Interviewer: What is the target, and where is its binding site?

Designer: It is bacterial bS16, a protein of the small ribosomal subunit. The site is a patch of helices and loops toward its C-terminus, and the binder is a nanobody. Every structure and binding effect here is computed rather than measured.

Interviewer: The target sequence is: MATKIRLARAGAKKKPFYQIIVADVRSRRDGRFIENVGTYDPNQNPAAVKFEEAKTLEWLGKGAQPTDTVKQILKKAGIWEKFVAKSV

The starting nanobody is: QWQLVESGGGLVQAGGSLRLSCTASGFTLSSTDVGWYRQTAGNEREWVAFIYSDGILSYADSVKGRFTISRDNAKNTVYLQMNSLKPEDTAVYYCAAVKTSAGGRLKLRPYWGQGTPVTVSS

Numbering runs sequentially along each chain, without an antibody scheme. What does methionine in place of Ile56, in the nanobody's CDR2, do?

Designer: The starting design cannot be placed reliably on the target, so Ile56 has no contacts to assign. The substitution is predicted to be helpful, and this variant becomes the current lead. Met56 rests against target Lys75, perhaps because its long, flexible side chain can follow the lysine's hydrocarbon stem.

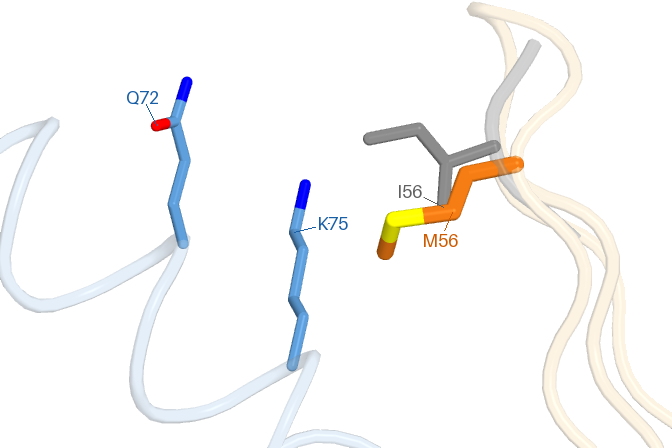
Methionine in place of Ile56 near target Gln72 and Lys75, with the old side chain gray, the new one orange and target residues blue. These views use one predicted model apiece and draw its polar contacts as dashes; only those that persist from model to model count as bonds in the text.

Interviewer: And lysine in place of Phe50, also in CDR2?

Designer: Phe50 lies against target Glu81 and Val84. Lysine is computed to be strongly unfavorable. No dependable binding arrangement remains, suggesting that a possible charge pair with Glu81 cannot replace the ring's nonpolar surface.

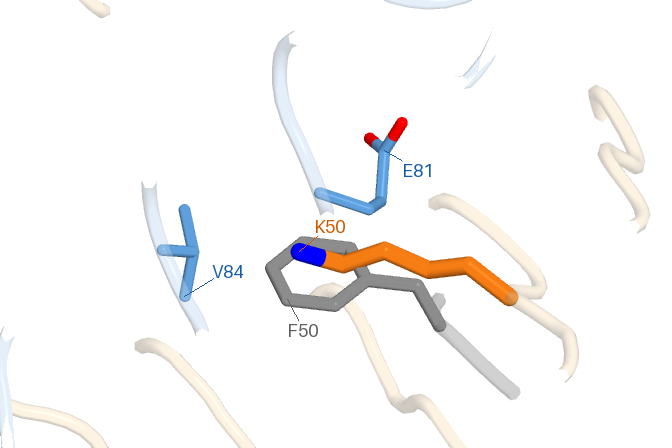
Lysine in place of Phe50, with target Glu81 and Val84.

Interviewer: What about threonine in place of Pro110, in CDR3?

Designer: Pro110 touches target Val84 and Ser87. Threonine is expected to enhance affinity and joins Met56 in the current lead. It stays against Val84 and hydrogen-bonds to the backbone of both residues, although the binder's Tyr37 loses its Val84 contact. The gain plausibly comes from hydrogen-bond donors, which proline lacks.

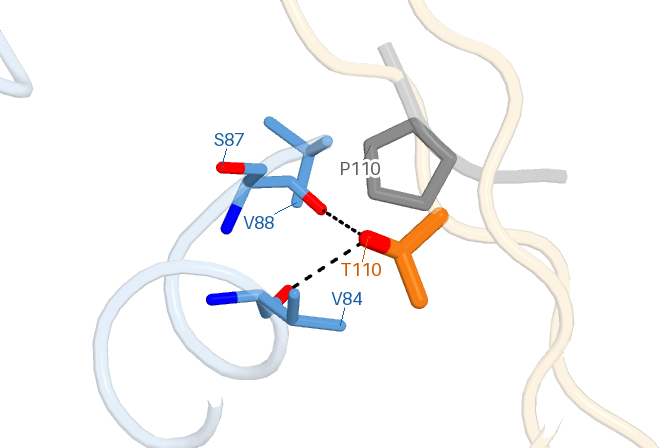
Threonine in place of Pro110, with target Val84, Ser87 and Val88.

Interviewer: How does phenylalanine in place of Leu106 fare?

Designer: This CDR3 leucine nestles against target Gly63, Trp80 and Phe83, with a backbone-to-backbone hydrogen bond to Gly63. The substitution is predicted to be very harmful. The ring reaches target Gln65 and Pro66 as well as both aromatics, and binder Tyr37 regains target Val84, but the Gly63 bond disappears. Extra bulk probably displaces the loop.

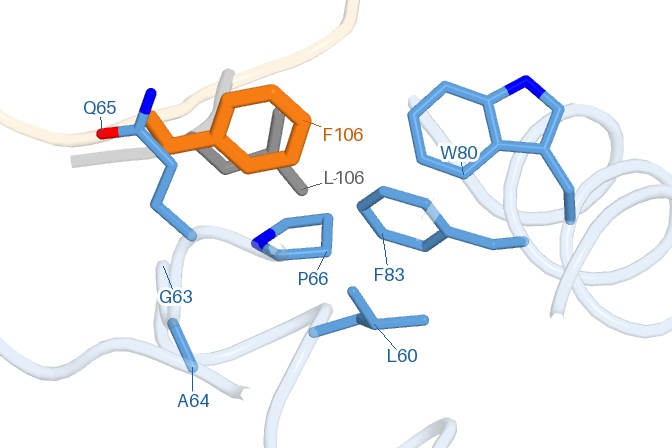
Phenylalanine in place of Leu106, with target Gly63, Gln65, Pro66, Trp80 and Phe83.

Interviewer: Nearby in CDR3, what about leucine in place of Gly104?

Designer: Gly104 only grazes target Gly63 and Gln65. Predicted affinity is about the same, so glycine stays. Leucine touches target Ala2 and makes a backbone hydrogen bond to Gln65, neither with any evident benefit.

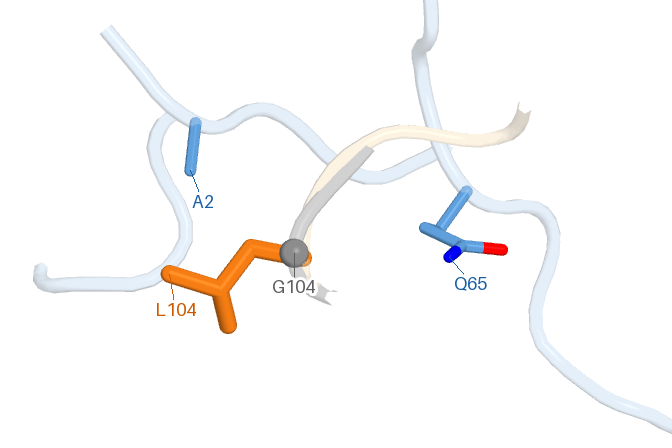
Leucine in place of Gly104, with target Ala2 and Gln65.

Interviewer: And phenylalanine in place of Tyr52, in CDR2?

Designer: Tyr52 leans on target Lys75 and Trp80 and hydrogen-bonds to Glu81. Removing its hydroxyl is predicted to be harmless, though the change is not carried forward. Phenylalanine contacts all three without the hydrogen bond, so the ring seems to be the useful part.

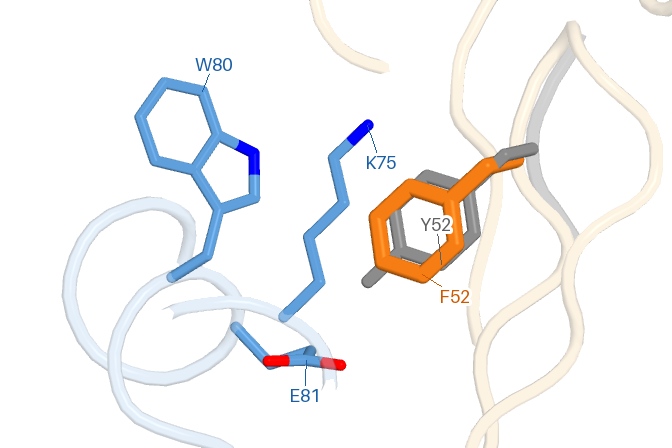
Phenylalanine in place of Tyr52, with target Lys75, Trp80 and Glu81.

Interviewer: In CDR1, what happens with valine in place of Asp33?

Designer: Asp33 has no consistent contact with the target. Valine is expected to reduce affinity sharply, and the nanobody's placement becomes uncertain. Direct contacts do not explain this; the aspartate may support loop shape or complement the target's lysines from a distance.

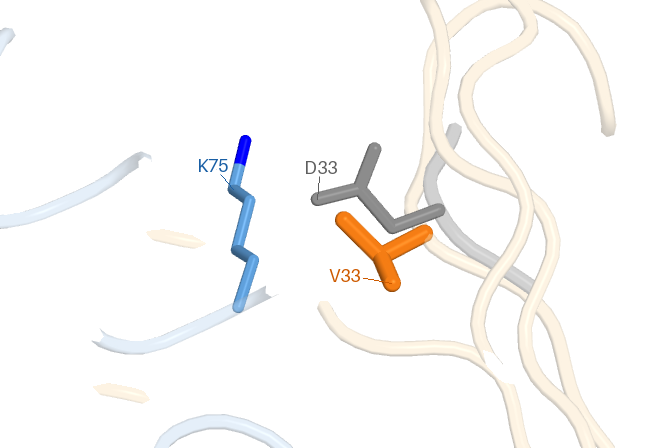
Valine in place of Asp33, with target Lys75.

Interviewer: What about tyrosine in place of Arg109, in CDR3?

Designer: Arg109 touches target Val88. The variant is computed to be neutral, and the current lead stands. Tyrosine finds no steady partner, and binder Thr110 loses its hydrogen bonds and Val84 contact. Meanwhile, binder Tyr37, Thr100 and Leu108 pick up target Val84, Trp80 and Ser87, respectively, which may compensate.

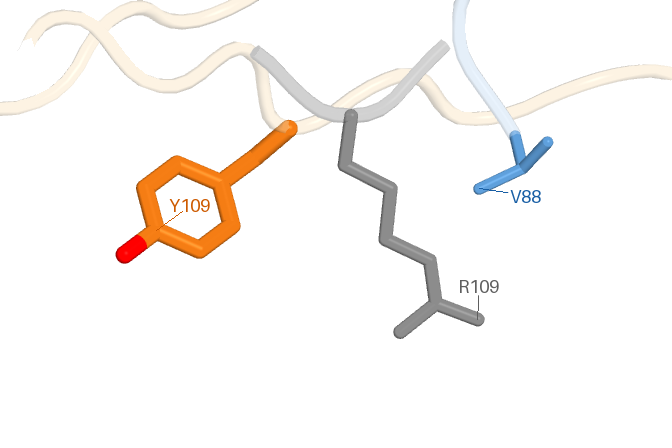
Tyrosine in place of Arg109, with target Val88.

Interviewer: And tyrosine in place of Leu106?

Designer: The leucine bonds through its backbone to target Gly63 and sits against Trp80 and Phe83. Tyrosine is computed to be highly unfavorable. The complex is too uncertain to assign contacts, but as with phenylalanine, a ring is probably too bulky.

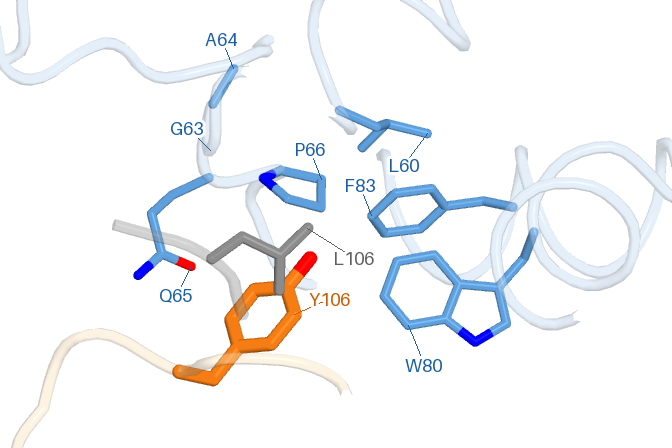
Tyrosine in place of Leu106, overlaid on the current lead's pose, with target Gly63, Trp80 and Phe83.

Interviewer: What does tryptophan in place of Leu108 do?

Designer: This CDR3 leucine also meets target Trp80 and Phe83. The substitution is expected to reduce affinity greatly. No convincing complex emerges, possibly because the large indole cannot fit beside those rings.

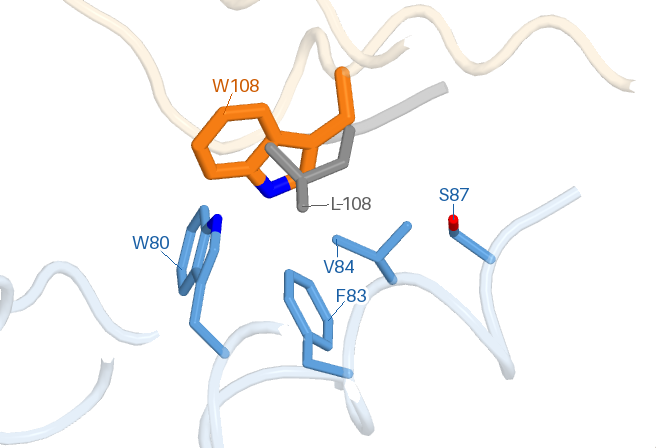
Tryptophan in place of Leu108, with target Trp80, Phe83, Val84 and Ser87.

Interviewer: And asparagine in place of Leu108?

Designer: Starting from the same contacts with target Trp80 and Phe83, this is predicted to be severely harmful. Again the binding arrangement is unresolved. Asparagine is near leucine in size but polar, so the position appears to need nonpolar character as well as fit.

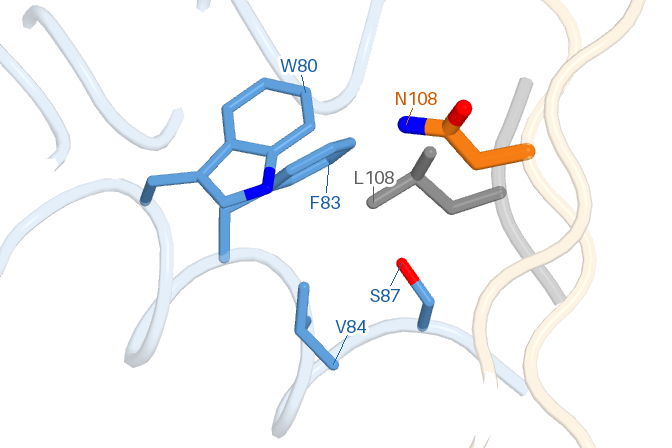
Asparagine in place of Leu108, with target Trp80, Phe83, Val84 and Ser87.

Interviewer: How about aspartate in place of Arg105, in CDR3?

Designer: Arg105 hydrogen-bonds to the backbone of target Lys62. Reversing the charge is computed to be very unfavorable, leaving no trustworthy placement. One likely reason is that aspartate's side chain cannot donate a hydrogen bond to a backbone carbonyl.

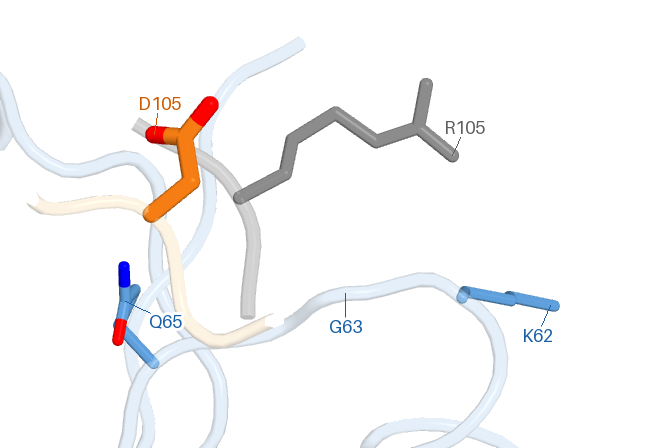
Aspartate in place of Arg105, overlaid on the current lead's pose, with target Lys62, Gly63 and Gln65.

Interviewer: Back in CDR2, what about isoleucine in place of Ser58?

Designer: Ser58 hydrogen-bonds to target Glu81. Isoleucine is computed to be favorable, so the current lead now carries Met56, Ile58 and Thr110. It gives up that bond and lies against target Lys76. Covering the lysine's stem may be worth more than a hydrogen bond that water can also supply.

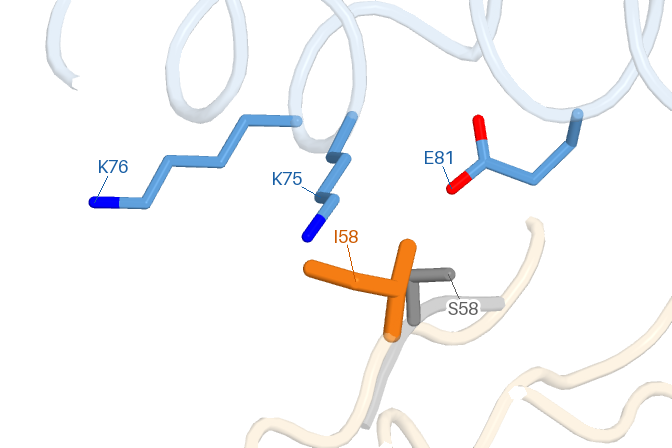
Isoleucine in place of Ser58, with target Lys75, Lys76 and Glu81.

Interviewer: And isoleucine in place of Leu108?

Designer: Leu108 now contacts target Trp80, Phe83 and Val84. The swap is predicted to be harmless but brings no gain, so leucine stays. Isoleucine keeps Phe83 and Val84 and trades Trp80 for Ser87. Similar size and hydrophobicity apparently suffice.

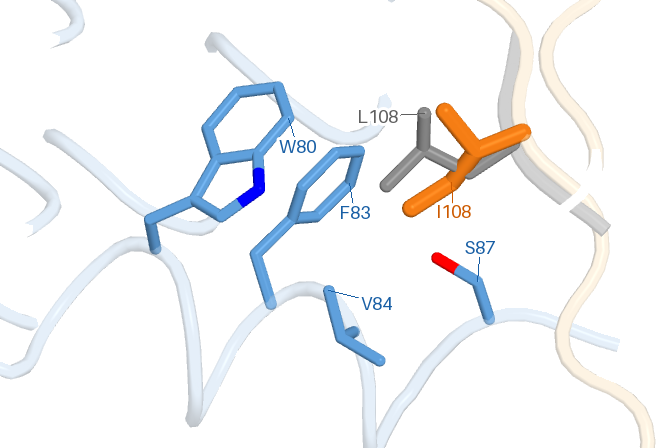
Isoleucine in place of Leu108, with target Trp80, Phe83, Val84 and Ser87.

Interviewer: What comes of alanine in place of Gly104?

Designer: The glycine still just brushes target Gly63 and Gln65. Alanine is expected to leave affinity essentially unchanged and is not retained. Its backbone hydrogen-bonds to Gln65, and binder Arg105 gains a bond to the backbone of target Met1. As with leucine, the position seems to have room to spare.

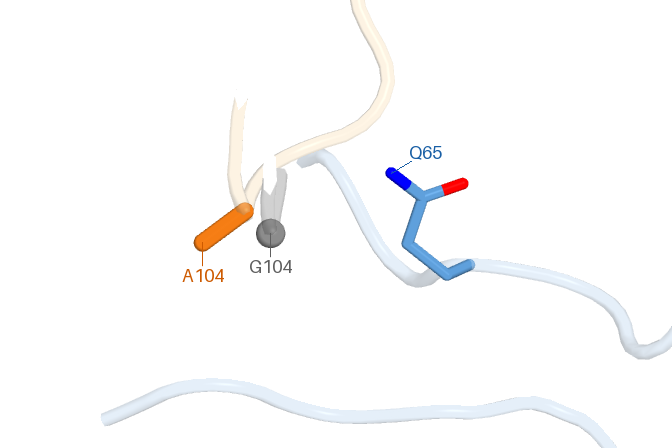
Alanine in place of Gly104, with target Gln65.

Interviewer: And asparagine in place of Thr110?

Designer: Thr110 rests on target Val84 and hydrogen-bonds to the backbones of Val84 and Ser87, engaging Ser87 through its own backbone too. Asparagine is predicted to be harmful. Of these contacts only the bond to Val84 survives, although binder Tyr37 again touches that valine. Threonine's compact pairing of hydroxyl and methyl probably fits better.

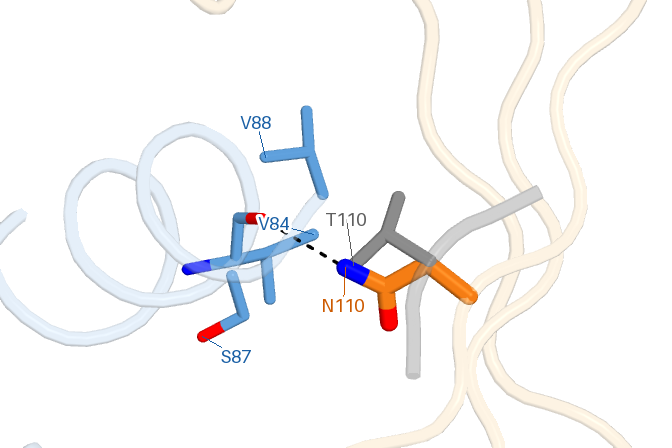
Asparagine in place of Thr110, with target Val84, Ser87 and Val88.

Interviewer: What about asparagine in place of Met56?

Designer: In the current lead, Met56 spans target Lys75 and Lys76. This substitution is expected to reduce affinity. Asparagine merely skims target Gln72, presumably being too short and polar to cover the lysine stems.

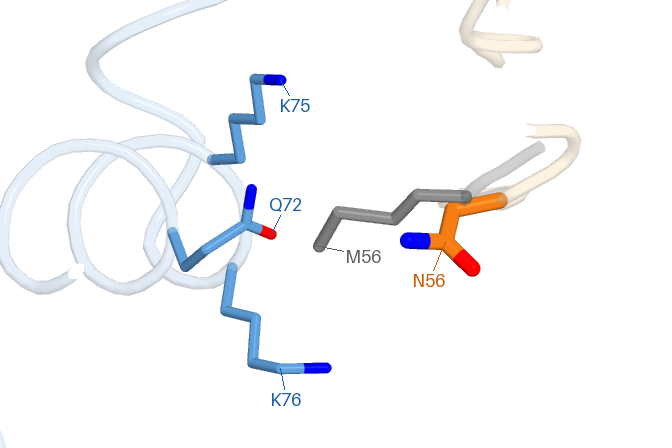
Asparagine in place of Met56, with target Gln72, Lys75 and Lys76.

Interviewer: How does asparagine in place of Leu106 compare?

Designer: Leu106 now touches target Gly63, Gln65, Trp80 and Phe83, keeping its backbone bond to Gly63. Asparagine is computed to be unfavorable, by a smaller margin than the aromatics. It retains only Gln65, and binder Leu108 loses target Val84. A small amide probably fits but offers the target's rings little.

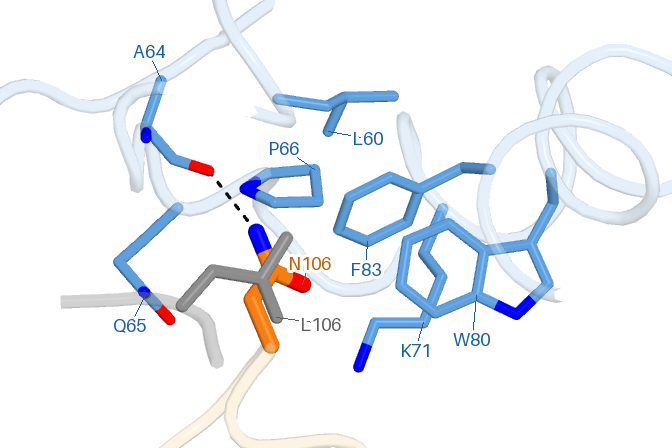
Asparagine in place of Leu106, with target Gln65, Trp80 and Phe83.

Interviewer: And glutamine in place of Gly103, in CDR3?

Designer: Gly103 makes only glancing contact with target Gln65. The substitution is predicted to be neutral, and glycine stays. Glutamine finds no lasting contact, so it may simply face solvent.

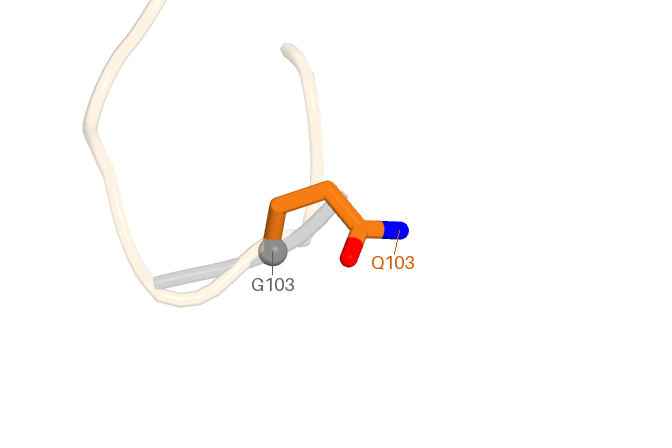
Glutamine in place of Gly103, with no target residue close enough to be drawn.

Interviewer: Which design is best overall?

Designer: The one combining methionine in place of Ile56, isoleucine in place of Ser58 and threonine in place of Pro110. Together they are expected to enhance affinity greatly over the start, and the interface is modelled with confidence.

Its sequence is: QWQLVESGGGLVQAGGSLRLSCTASGFTLSSTDVGWYRQTAGNEREWVAFIYSDGMLIYADSVKGRFTISRDNAKNTVYLQMNSLKPEDTAVYYCAAVKTSAGGRLKLRTYWGQGTPVTVSS

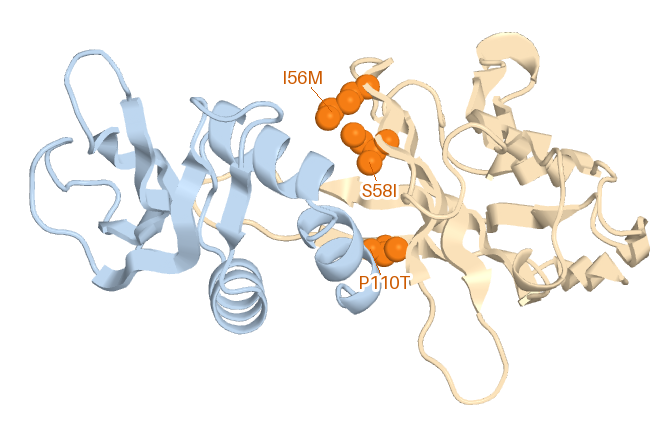
The whole final complex, with the target pale blue, the binder pale orange and side chains that differ from the start as orange spheres.

Interviewer: So what does this target want from a binder?

Designer: The predictions favor medium-sized aliphatic side chains against target Trp80 and Phe83: leucine at binder position 106, with its backbone bond to target Gly63, and leucine or isoleucine at 108. They favor Met56 and Ile58 along the target's Lys75 and Lys76, and Thr110 for bonding to the target backbone at Val84 and Ser87.

They also favor keeping the binder's rings at 50 and 52, along with Arg105 and Asp33, although that aspartate has no steady contact. Framework residues Tyr37, Trp47 and Trp112, plus Val98 in CDR3, complete the interface, but no variant tests them. Binder positions 103, 104 and 109 tolerate the substitutions tried without benefiting.

The changes to avoid, by these predictions, are bulky aromatics or polar asparagine at 106 and 108, asparagine at 56 or 110, lysine at 50, valine at 33 and a negative charge at 105.